# Substitutions in an antibody Fv modelled against FliT

The target was the flagellar protein FliT from Rhodovibrio.

Target sequence (residues unprefixed): MTASSTDSAIDTRLDDLLAEARGIENALAAGHEQDATELETGIQNICTDIAALPRESARTYLPRLQDLTDALDRISGTMRGRLDGLSAELKQHGARKTAVRAYGKAGSTSSTPTGRR

Starting Fv (heavy chain H: and light chain L:, each numbered sequentially): VH: EVQLVESGGDLVKPGGSLKLSCAASGFLVSRRNMSWVRQTPDKRLEWVATINYKTGDTYYPDTVKGRFTISRDNAKNTLYLQMSSLKSEDTAMYYCTRFINIDIAPLYTPQYWGQGTSVTVSS VL: NIMMTQSPSSLAVSAGEKVTMNCKSSQSVFNEELYIDELAWYQQKPGQSPKLLIYWAEFRYSGVPDRFTGSGSGTDFTLTISSVQTEDLAVYYCHQSLQPGDQTFGGGTKLEIK

In silico complex, binder last:
Amino acid sequence: MTASSTDSAIDTRLDDLLAEARGIENALAAGHEQDATELETGIQNICTDIAALPRESARTYLPRLQDLTDALDRISGTMRGRLDGLSAELKQHGARKTAVRAYGKAGSTSSTPTGRR
Amino acid sequence: EVQLVESGGDLVKPGGSLKLSCAASGFLVSRRNMSWVRQTPDKRLEWVATINYKTGDTYYPDTVKGRFTISRDNAKNTLYLQMSSLKSEDTAMYYCTRFINIDIAPLYTPQYWGQGTSVTVSS
Amino acid sequence: NIMMTQSPSSLAVSAGEKVTMNCKSSQSVFNEELYIDELAWYQQKPGQSPKLLIYWAEFRYSGVPDRFTGSGSGTDFTLTISSVQTEDLAVYYCHQSLQPGDQTFGGGTKLEIK
């Protein structure tokens, strides 16, 4: 109920999201398909909650929030680059529909209102 | 990995025009605030243009306002700096930058810098 | 416009020594909305682009060695290198970004290793 209790929950949520982001980056580096939808939703939710805190409390989370947002940028950029490469290969080979389904999930969440705040 | 690659720097005469490009990869220019920063021959750094990705608002110091225009092409994932009425004091290395972001407020601290493109304004 | 003054303009030290350099702004760079000082430090090694070292006055950017420490608030800021390494040869710049239309760099501090 106290600010300390709320801070502890936000600490855990940030660390869990950072670990999730690292896991996605590692899997992408290994060539596996990934879905960043839960990560993006989790980032949006924690941004809203941090923005509602007293400013002195919110300040302590900003460096990890920056790390998390930067990780999402890298993930999104990697997925965008693979989609562009696969689109070029699919035009050459005619197997377009499979690649579009795999990358459409990640692309559909990248334009959501994360930038509205 | 985030990369910024500037191009279009050249030798131009005073009064001339030049358009610089910054090809971005590892993020979408449509989703991040970006800027141009120049370094003059005496090694001083000077901010010259910013674009807010959300509002489209642009900002310039008085030294270049009215002569420089920052813009982007989201389809090409590319940032531009259109320079006109160039002067000798515009001679510099021009860097493309992307700002840090935390989503909850706009921030204007350059996080990533390109390698720069050189502009020389000389008779 | 917020002016940034760095001191000293240059210094030379032996490897292993502690280095302190200062940055002073003509006005507060404190962002009341986020409760942070919008002051950053950049390192520029010869022939390279600037690299972010410290942001919001005190936070080390990812990958920056812990010998680099930022401190200060309001108008007076300090970059400290606890034990200088030969690869720290660079010019160091401070930068304020409180307003999108008023961003300024200090004149730089050139660090040389004897």
């Amino acid at each position: 109920m106290t600010a300390s209790s709320t801070d502890s929950a936000i600490d855990t949520r940030l660390d869990d999201l950072l670990a999730e982001a690292r896991g996605i980056e590692n899997a992408l580096a290994a060539g596996h398909e990934q879905d960043a939808t839960e990560l993006e939703t989790g980032i949006q939710n924690i941004c809203t909650d941090i923005a509602a805190l007293p400013r002195e409390s919110a300040r302590t989370y900003l460096p990890r929030l920056q790390d998390l947002t930067d990780a999402l940028d890298r993930i999104s950029g990697t997925m965008r680059g693979r989609l562009d490469g696969l689109s070029a290969e699919l035009k050459q080979h005619g197997a377009r529909k499979t690649a579009v389904r795999a990358y459409g999930k990640a692309g559909s969440t990248s334009s959501t209102p994360t930038g509205r705040r | 990995e985030v990369q910024l690659v500037e191009s279009g720097g050249d030798l131009v005469k005073p009064g001339g025009s030049l358009k610089l490009s910054c090809a971005a990869s590892g993020f979408l220019v449509s989703r991040r605030n970006m800027s141009w920063v120049r370094q003059t021959p005496d090694k001083r750094l000077e901010w010259v243009a910013t674009i807010n990705y959300k509002t489209g608002d642009t900002y310039y110091p008085d030294t270049v306002k009215g002569r420089f225009t920052i813009s982007r092409d989201n389809a090409k994932n590319t940032l531009y700096l259109q320079m006109s009425s160039l002067k000798s004091e515009d001679t510099a290395m021009y860097y493309c930058t992307r700002f840090i972001n935390i989503d909850i407020a706009p921030l204007y601290t350059p996080q990533y810098w390109g390698q720069g493109t050189s502009v020389t304004v000389s008779s | 416009n917020i002016m940034m003054t760095q001191s000293p303009s240059s210094l030379a030290v032996s490897a292993g020594e502690k280095v302190t350099m200062n940055c002073k702004s003509s006005q507060s760079v404190f962002n009341e909305e986020l409760y942070i000082d919008e002051l950053a430090w950049y390192q520029q090694k010869p022939g390279q682009s600037p690299k972010l070292l410290i942001y919001w006055a005190e936070f080390r950017y990812s990958g920056v060695p812990d010998r680099f420490t930022g401190s200060g608030s309001g108008t007076d800021f300090t970059l400290t290198i606890s034990s200088v390494q030969t690869e720290d040869l660079a010019v160091y710049y401070c930068h304020q970004s409180l307003q999108p239309g008023d961003q300024t760099f200090g004149g730089g501090t050139k660090l040389e290793i004897k």

All structures and binding effects described here were computed, not measured.

## L:E32Q

At first pass, L:E32Q looked neutral for predicted binding, and the starting Fv remained the working design. In CDR-L1, the glutamate had made a backbone hydrogen bond with R55, whereas glutamine only grazed that residue. Neither the bond nor the negative charge seemed essential.

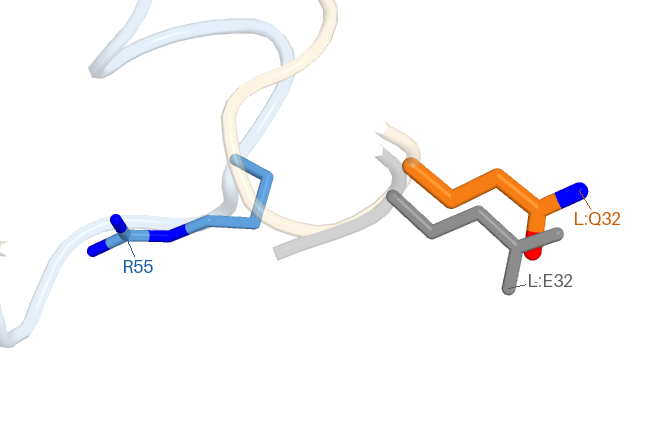
L:E32Q beside R55, with the old side chain in gray, the new one in orange and the target in blue. In every panel, a dashed line is a polar contact in that particular model; some don't hold up in repeat predictions, and the text doesn't count them.

## H:Y53N and L:Y35D

When H:Y53N and L:Y35D were introduced together, predicted binding weakened, and both were dropped. Position H:53, in CDR-H2, made no lasting contact with either side chain. L:Y35, in CDR-L1, had lain against R55, E56 and R59. Aspartate still met both arginines and kept the backbone hydrogen bond with R59, but lost E56, while L:F59 slipped off R59. Removing the ring was the likelier cause, although this pair could not establish that.

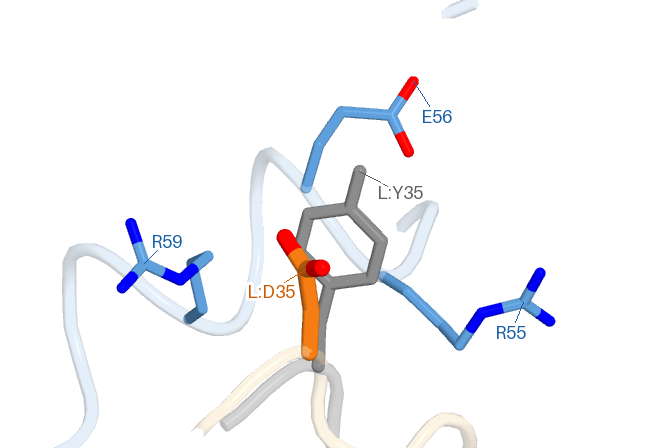
L:Y35D with R55, E56 and R59.

## H:F27Y

The design with H:F27Y roughly matched the working design in predicted binding and was not kept. Both rings rested against D73 from CDR-H1, and the added hydroxyl found no hydrogen-bonding partner on the target.

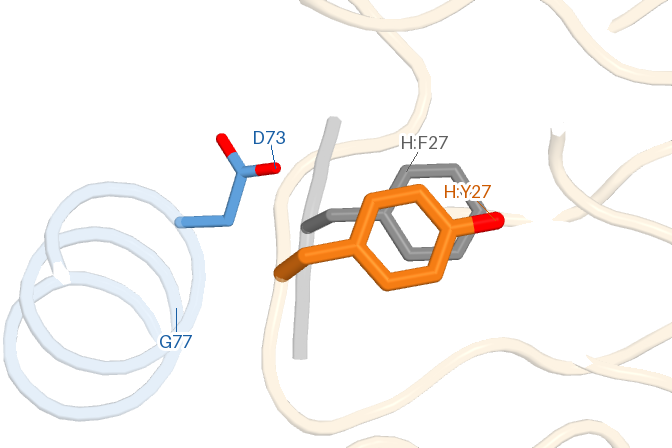
H:F27Y with D73 and G77.

## H:G26D

Once H:G26D was in the sequence, computed affinity was essentially unchanged, so glycine stayed. This CDR-H1 position only skirted D73, R74 and G77. Aspartate also brushed T78, but formed no salt bridge with R74.

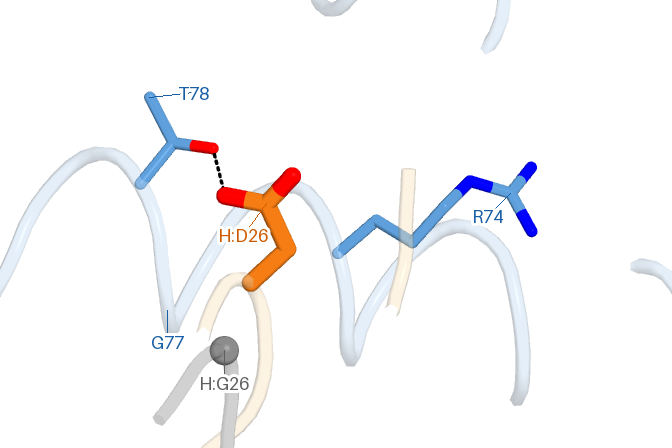
H:G26D near R74, G77 and T78.

## H:I100V and L:Y55T

Compared with the working design, the Fv carrying H:I100V and L:Y55T showed a predicted loss of affinity, and neither was retained. In CDR-H3, valine still leaned on Q66 as isoleucine had. The framework residue L:Y55 had lightly touched P63 and Q66, while threonine reached only Q66.

Nearby, L:E33 gained a backbone hydrogen bond with R55, L:I36 met L62 and L:W56 met Q66, but L:F59 lost R59. Two smaller side chains may have filled the space around Q66 less well, though the cost could not be assigned to either.

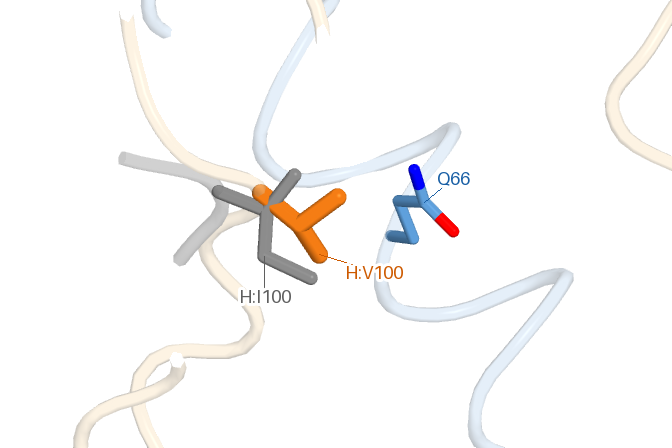
H:I100V against Q66.

## H:N101L

H:N101L appeared to hurt predicted binding severely and was discarded. The asparagine had sat against T69 from within CDR-H3. With leucine, the Fv could no longer be placed reliably on the target, leaving no new contacts to interpret. Perhaps the compact, polar amide supported a loop shape or close fit that a branched hydrocarbon could not.

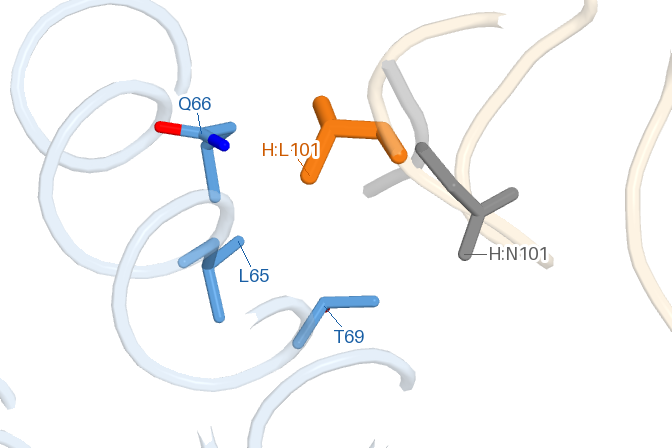
H:N101L with L65, Q66 and T69.

## H:D103R

When H:D103R was introduced, predicted binding improved, and this became the working design. The aspartate in CDR-H3 had made only glancing contact with I43 and C47. Arginine lay against both, extended to T69 and hydrogen-bonded to Q44. Its long aliphatic stem probably suited this partly nonpolar helical surface better than a short carboxylate, which is costly to strip of water.

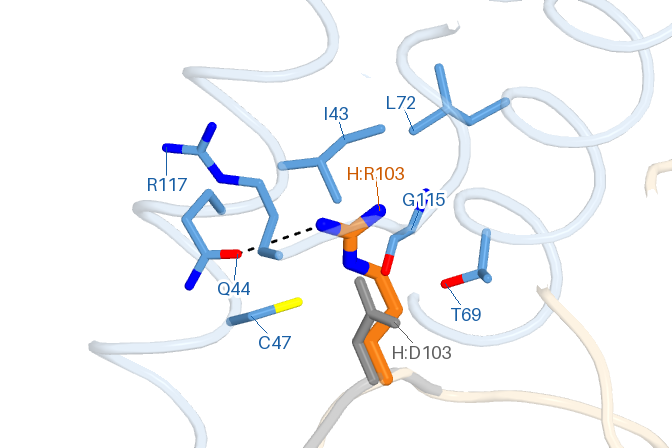
H:D103R among I43, Q44, C47, T69 and L72.

## H:I100L and L:E33R

The design with H:I100L and L:E33R was predicted to outbind the working design, and both were carried forward. Leucine preserved the contact with Q66, and in CDR-L1 arginine was as marginal to R55 as glutamate had been. The visible gain lay elsewhere, in a salt bridge between H:R103 and E40. A subtle resettling of CDR-H3 was plausible, but neither substitution was tested alone.

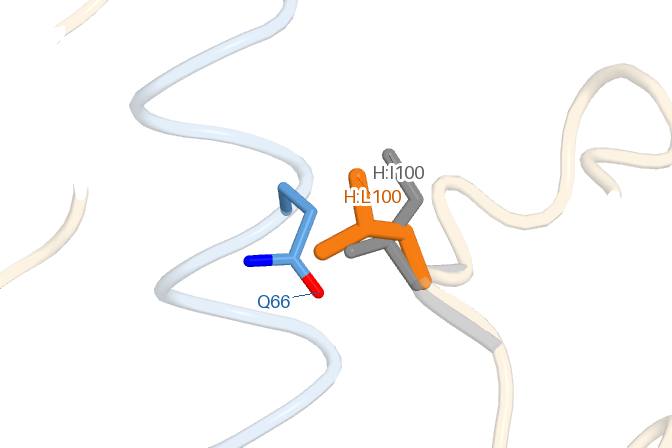
H:I100L against Q66.

## H:F99N

With H:F99N in the sequence, computed affinity was higher, and it joined the working design. Neither side chain at this CDR-H3 position held a persistent contact with FliT. However, H:F27 re-established its contact with D73, and the framework residue H:A75 gained a backbone hydrogen bond with R80. I took the effect to be indirect, possibly a change in how the heavy chain seated itself.

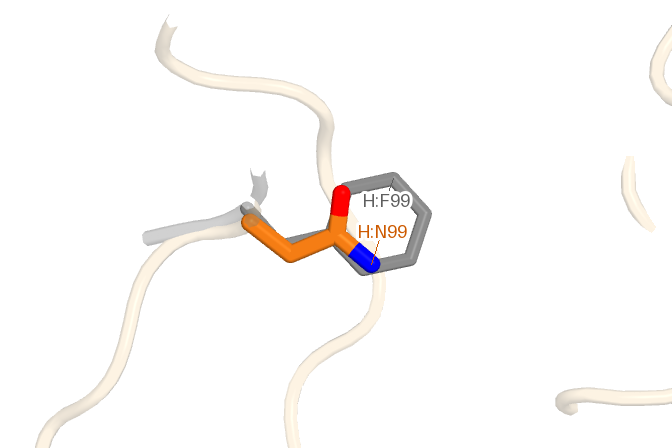
H:F99N, with no target residue close enough to be drawn.

## H:R103Q

Relative to the working design, the Fv carrying H:R103Q showed no real change in predicted affinity, and arginine was retained. Glutamine gave up the E40 salt bridge and the I43 contact, but stayed against C47 and T69 and hydrogen-bonded to T69. Positive charge was therefore apparently dispensable. The earlier gain more likely came from replacing aspartate with a longer, non-acidic side chain able to reach T69.

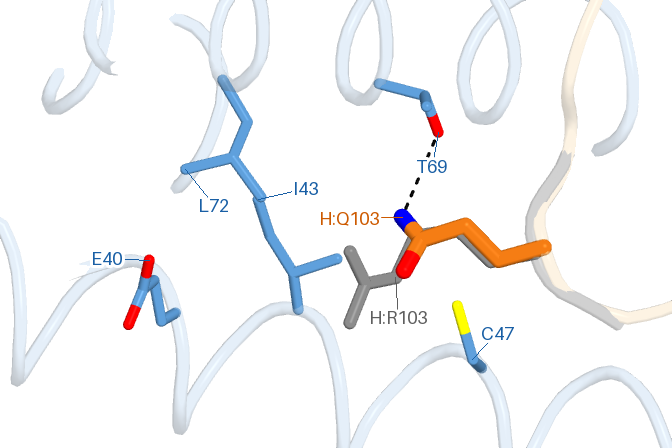
H:R103Q among E40, I43, C47, T69 and L72.

## L:Y35E

On its own, L:Y35E seemed to hurt predicted binding, so tyrosine stayed. Glutamate kept the R55 contact and the backbone hydrogen bond with R59, but lost the packing against E56 and R59 and put its charge close to that of E56. H:I102 also came away from L62. As with aspartate, the neighbouring arginines did not make an acid welcome, probably because a broad, neutral ring covered this patch of mixed charge better.

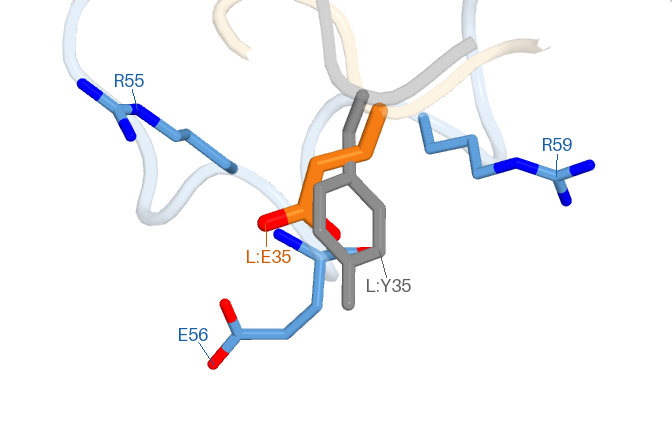
L:Y35E with R55, E56 and R59.

## H:L28V

Introducing H:L28V left predicted binding essentially unchanged, and it was not adopted. Valine met S76 and R80 just as leucine had, suggesting that the shorter aliphatic side chain sufficed at this CDR-H1 site.

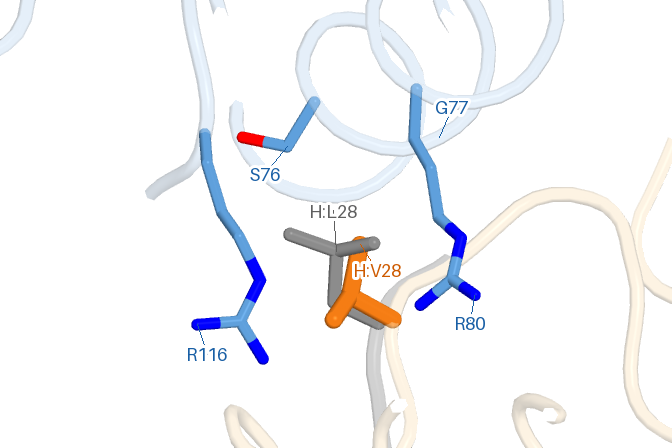
H:L28V with S76, G77 and R80.

## H:G26E and H:Q111Y

The design with H:G26E and H:Q111Y fell short of the working design in predicted binding, and both were set aside. Like glycine, glutamate stayed at the fringe of D73, R74 and G77. In CDR-H3, tyrosine preserved the hydrogen bond to D70 and added packing there, while H:N101 gained a backbone hydrogen bond with T69. These contacts did not explain the loss. The earlier tolerance of H:G26D cast some suspicion on the tyrosine, without settling the matter.

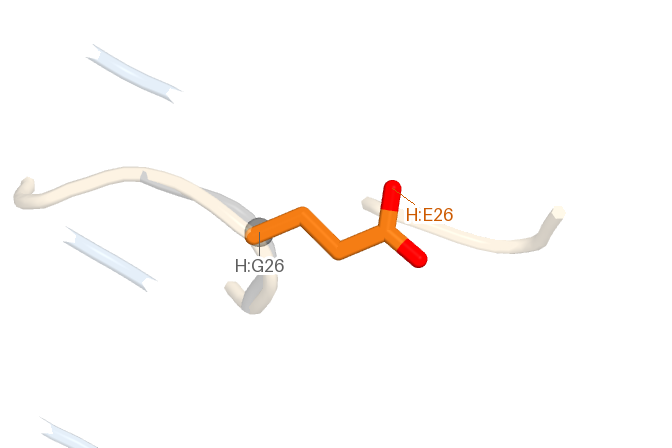
H:G26E, with no target residue near enough to be shown.

## L:E58D

Once L:E58D was in place, computed affinity was about the same, and glutamate was kept. The shorter acid in CDR-L2 lost the salt bridge with R59 and scarcely reached that residue, so this ion pair probably contributed little on balance.

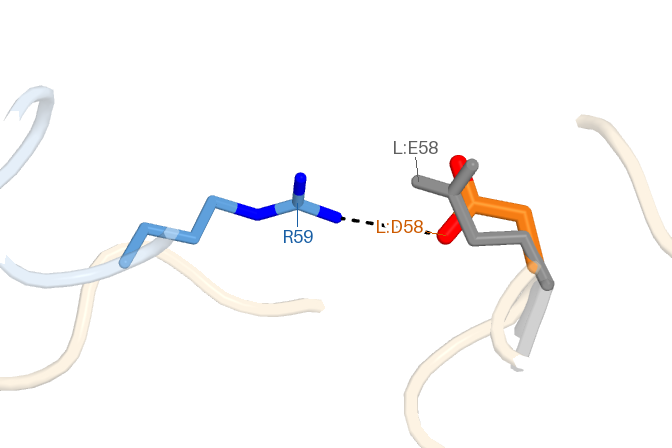
L:E58D beside R59.

## L:F59W

Against the working design, the Fv carrying L:F59W showed no appreciable change in predicted affinity and was not taken forward. Phenylalanine in CDR-L2 had touched both R59 and P63, whereas tryptophan kept only P63. The larger ring offered no evident advantage.

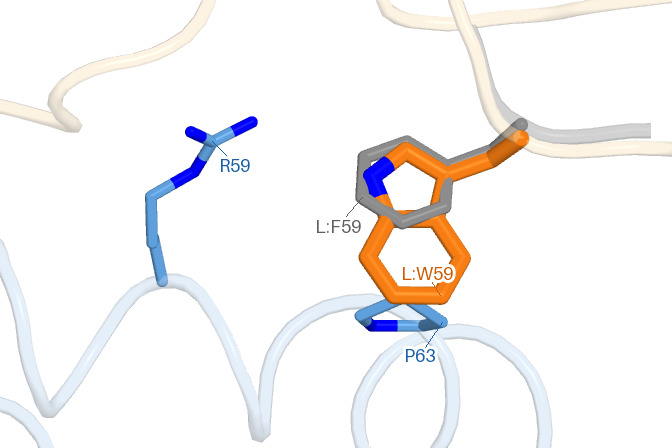
L:F59W with R59 and P63.

## The final design and what FliT asked of a binder

The best design carried H:F99N, H:I100L, H:D103R and L:E33R, and was predicted to bind far better than the starting Fv, with a confidently modelled interface.

Final sequence: VH: EVQLVESGGDLVKPGGSLKLSCAASGFLVSRRNMSWVRQTPDKRLEWVATINYKTGDTYYPDTVKGRFTISRDNAKNTLYLQMSSLKSEDTAMYYCTRNLNIRIAPLYTPQYWGQGTSVTVSS VL: NIMMTQSPSSLAVSAGEKVTMNCKSSQSVFNERLYIDELAWYQQKPGQSPKLLIYWAEFRYSGVPDRFTGSGSGTDFTLTISSVQTEDLAVYYCHQSLQPGDQTFGGGTKLEIK

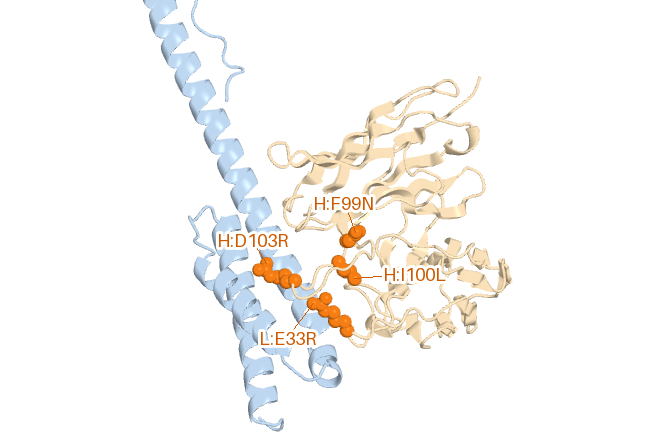
The final complex, with FliT in pale blue, the Fv in pale orange and the side chains that differ from the start as orange spheres.

The predictions favored CDR-H3 lying across the helical face, with aliphatic H:L100 against Q66, polar H:N101 at Q66 and T69, and a long, non-acidic residue, arginine or glutamine, at H:103 against C47 and T69. Just off the interface, asparagine was preferred to phenylalanine at H:99. H:I102 and H:I104, never varied, covered nonpolar surface formed by C47, A51, L62 and L65.

Around this core, H:R31 paired with E40, H:R32 with D70 and D73, and H:R98 with D70, though these residues also went untested. On the light chain, the predictions favored an aromatic L:Y35 across R55, E56 and R59, with L:L34, L:I36, L:W56 and L:F59 covering the stretch from R59 to P63. Conservative substitutions at H:27, H:28, L:32, L:58 and L:59 made little difference.

The predictions argued most strongly against leucine at H:101, and also against an acid at L:35 or aspartate at H:103. Shrinking H:100 and L:55 together was disfavored too, as was combining H:G26E with H:Q111Y. Overall, well-fitted side chains seemed to matter more than any single salt bridge that was probed.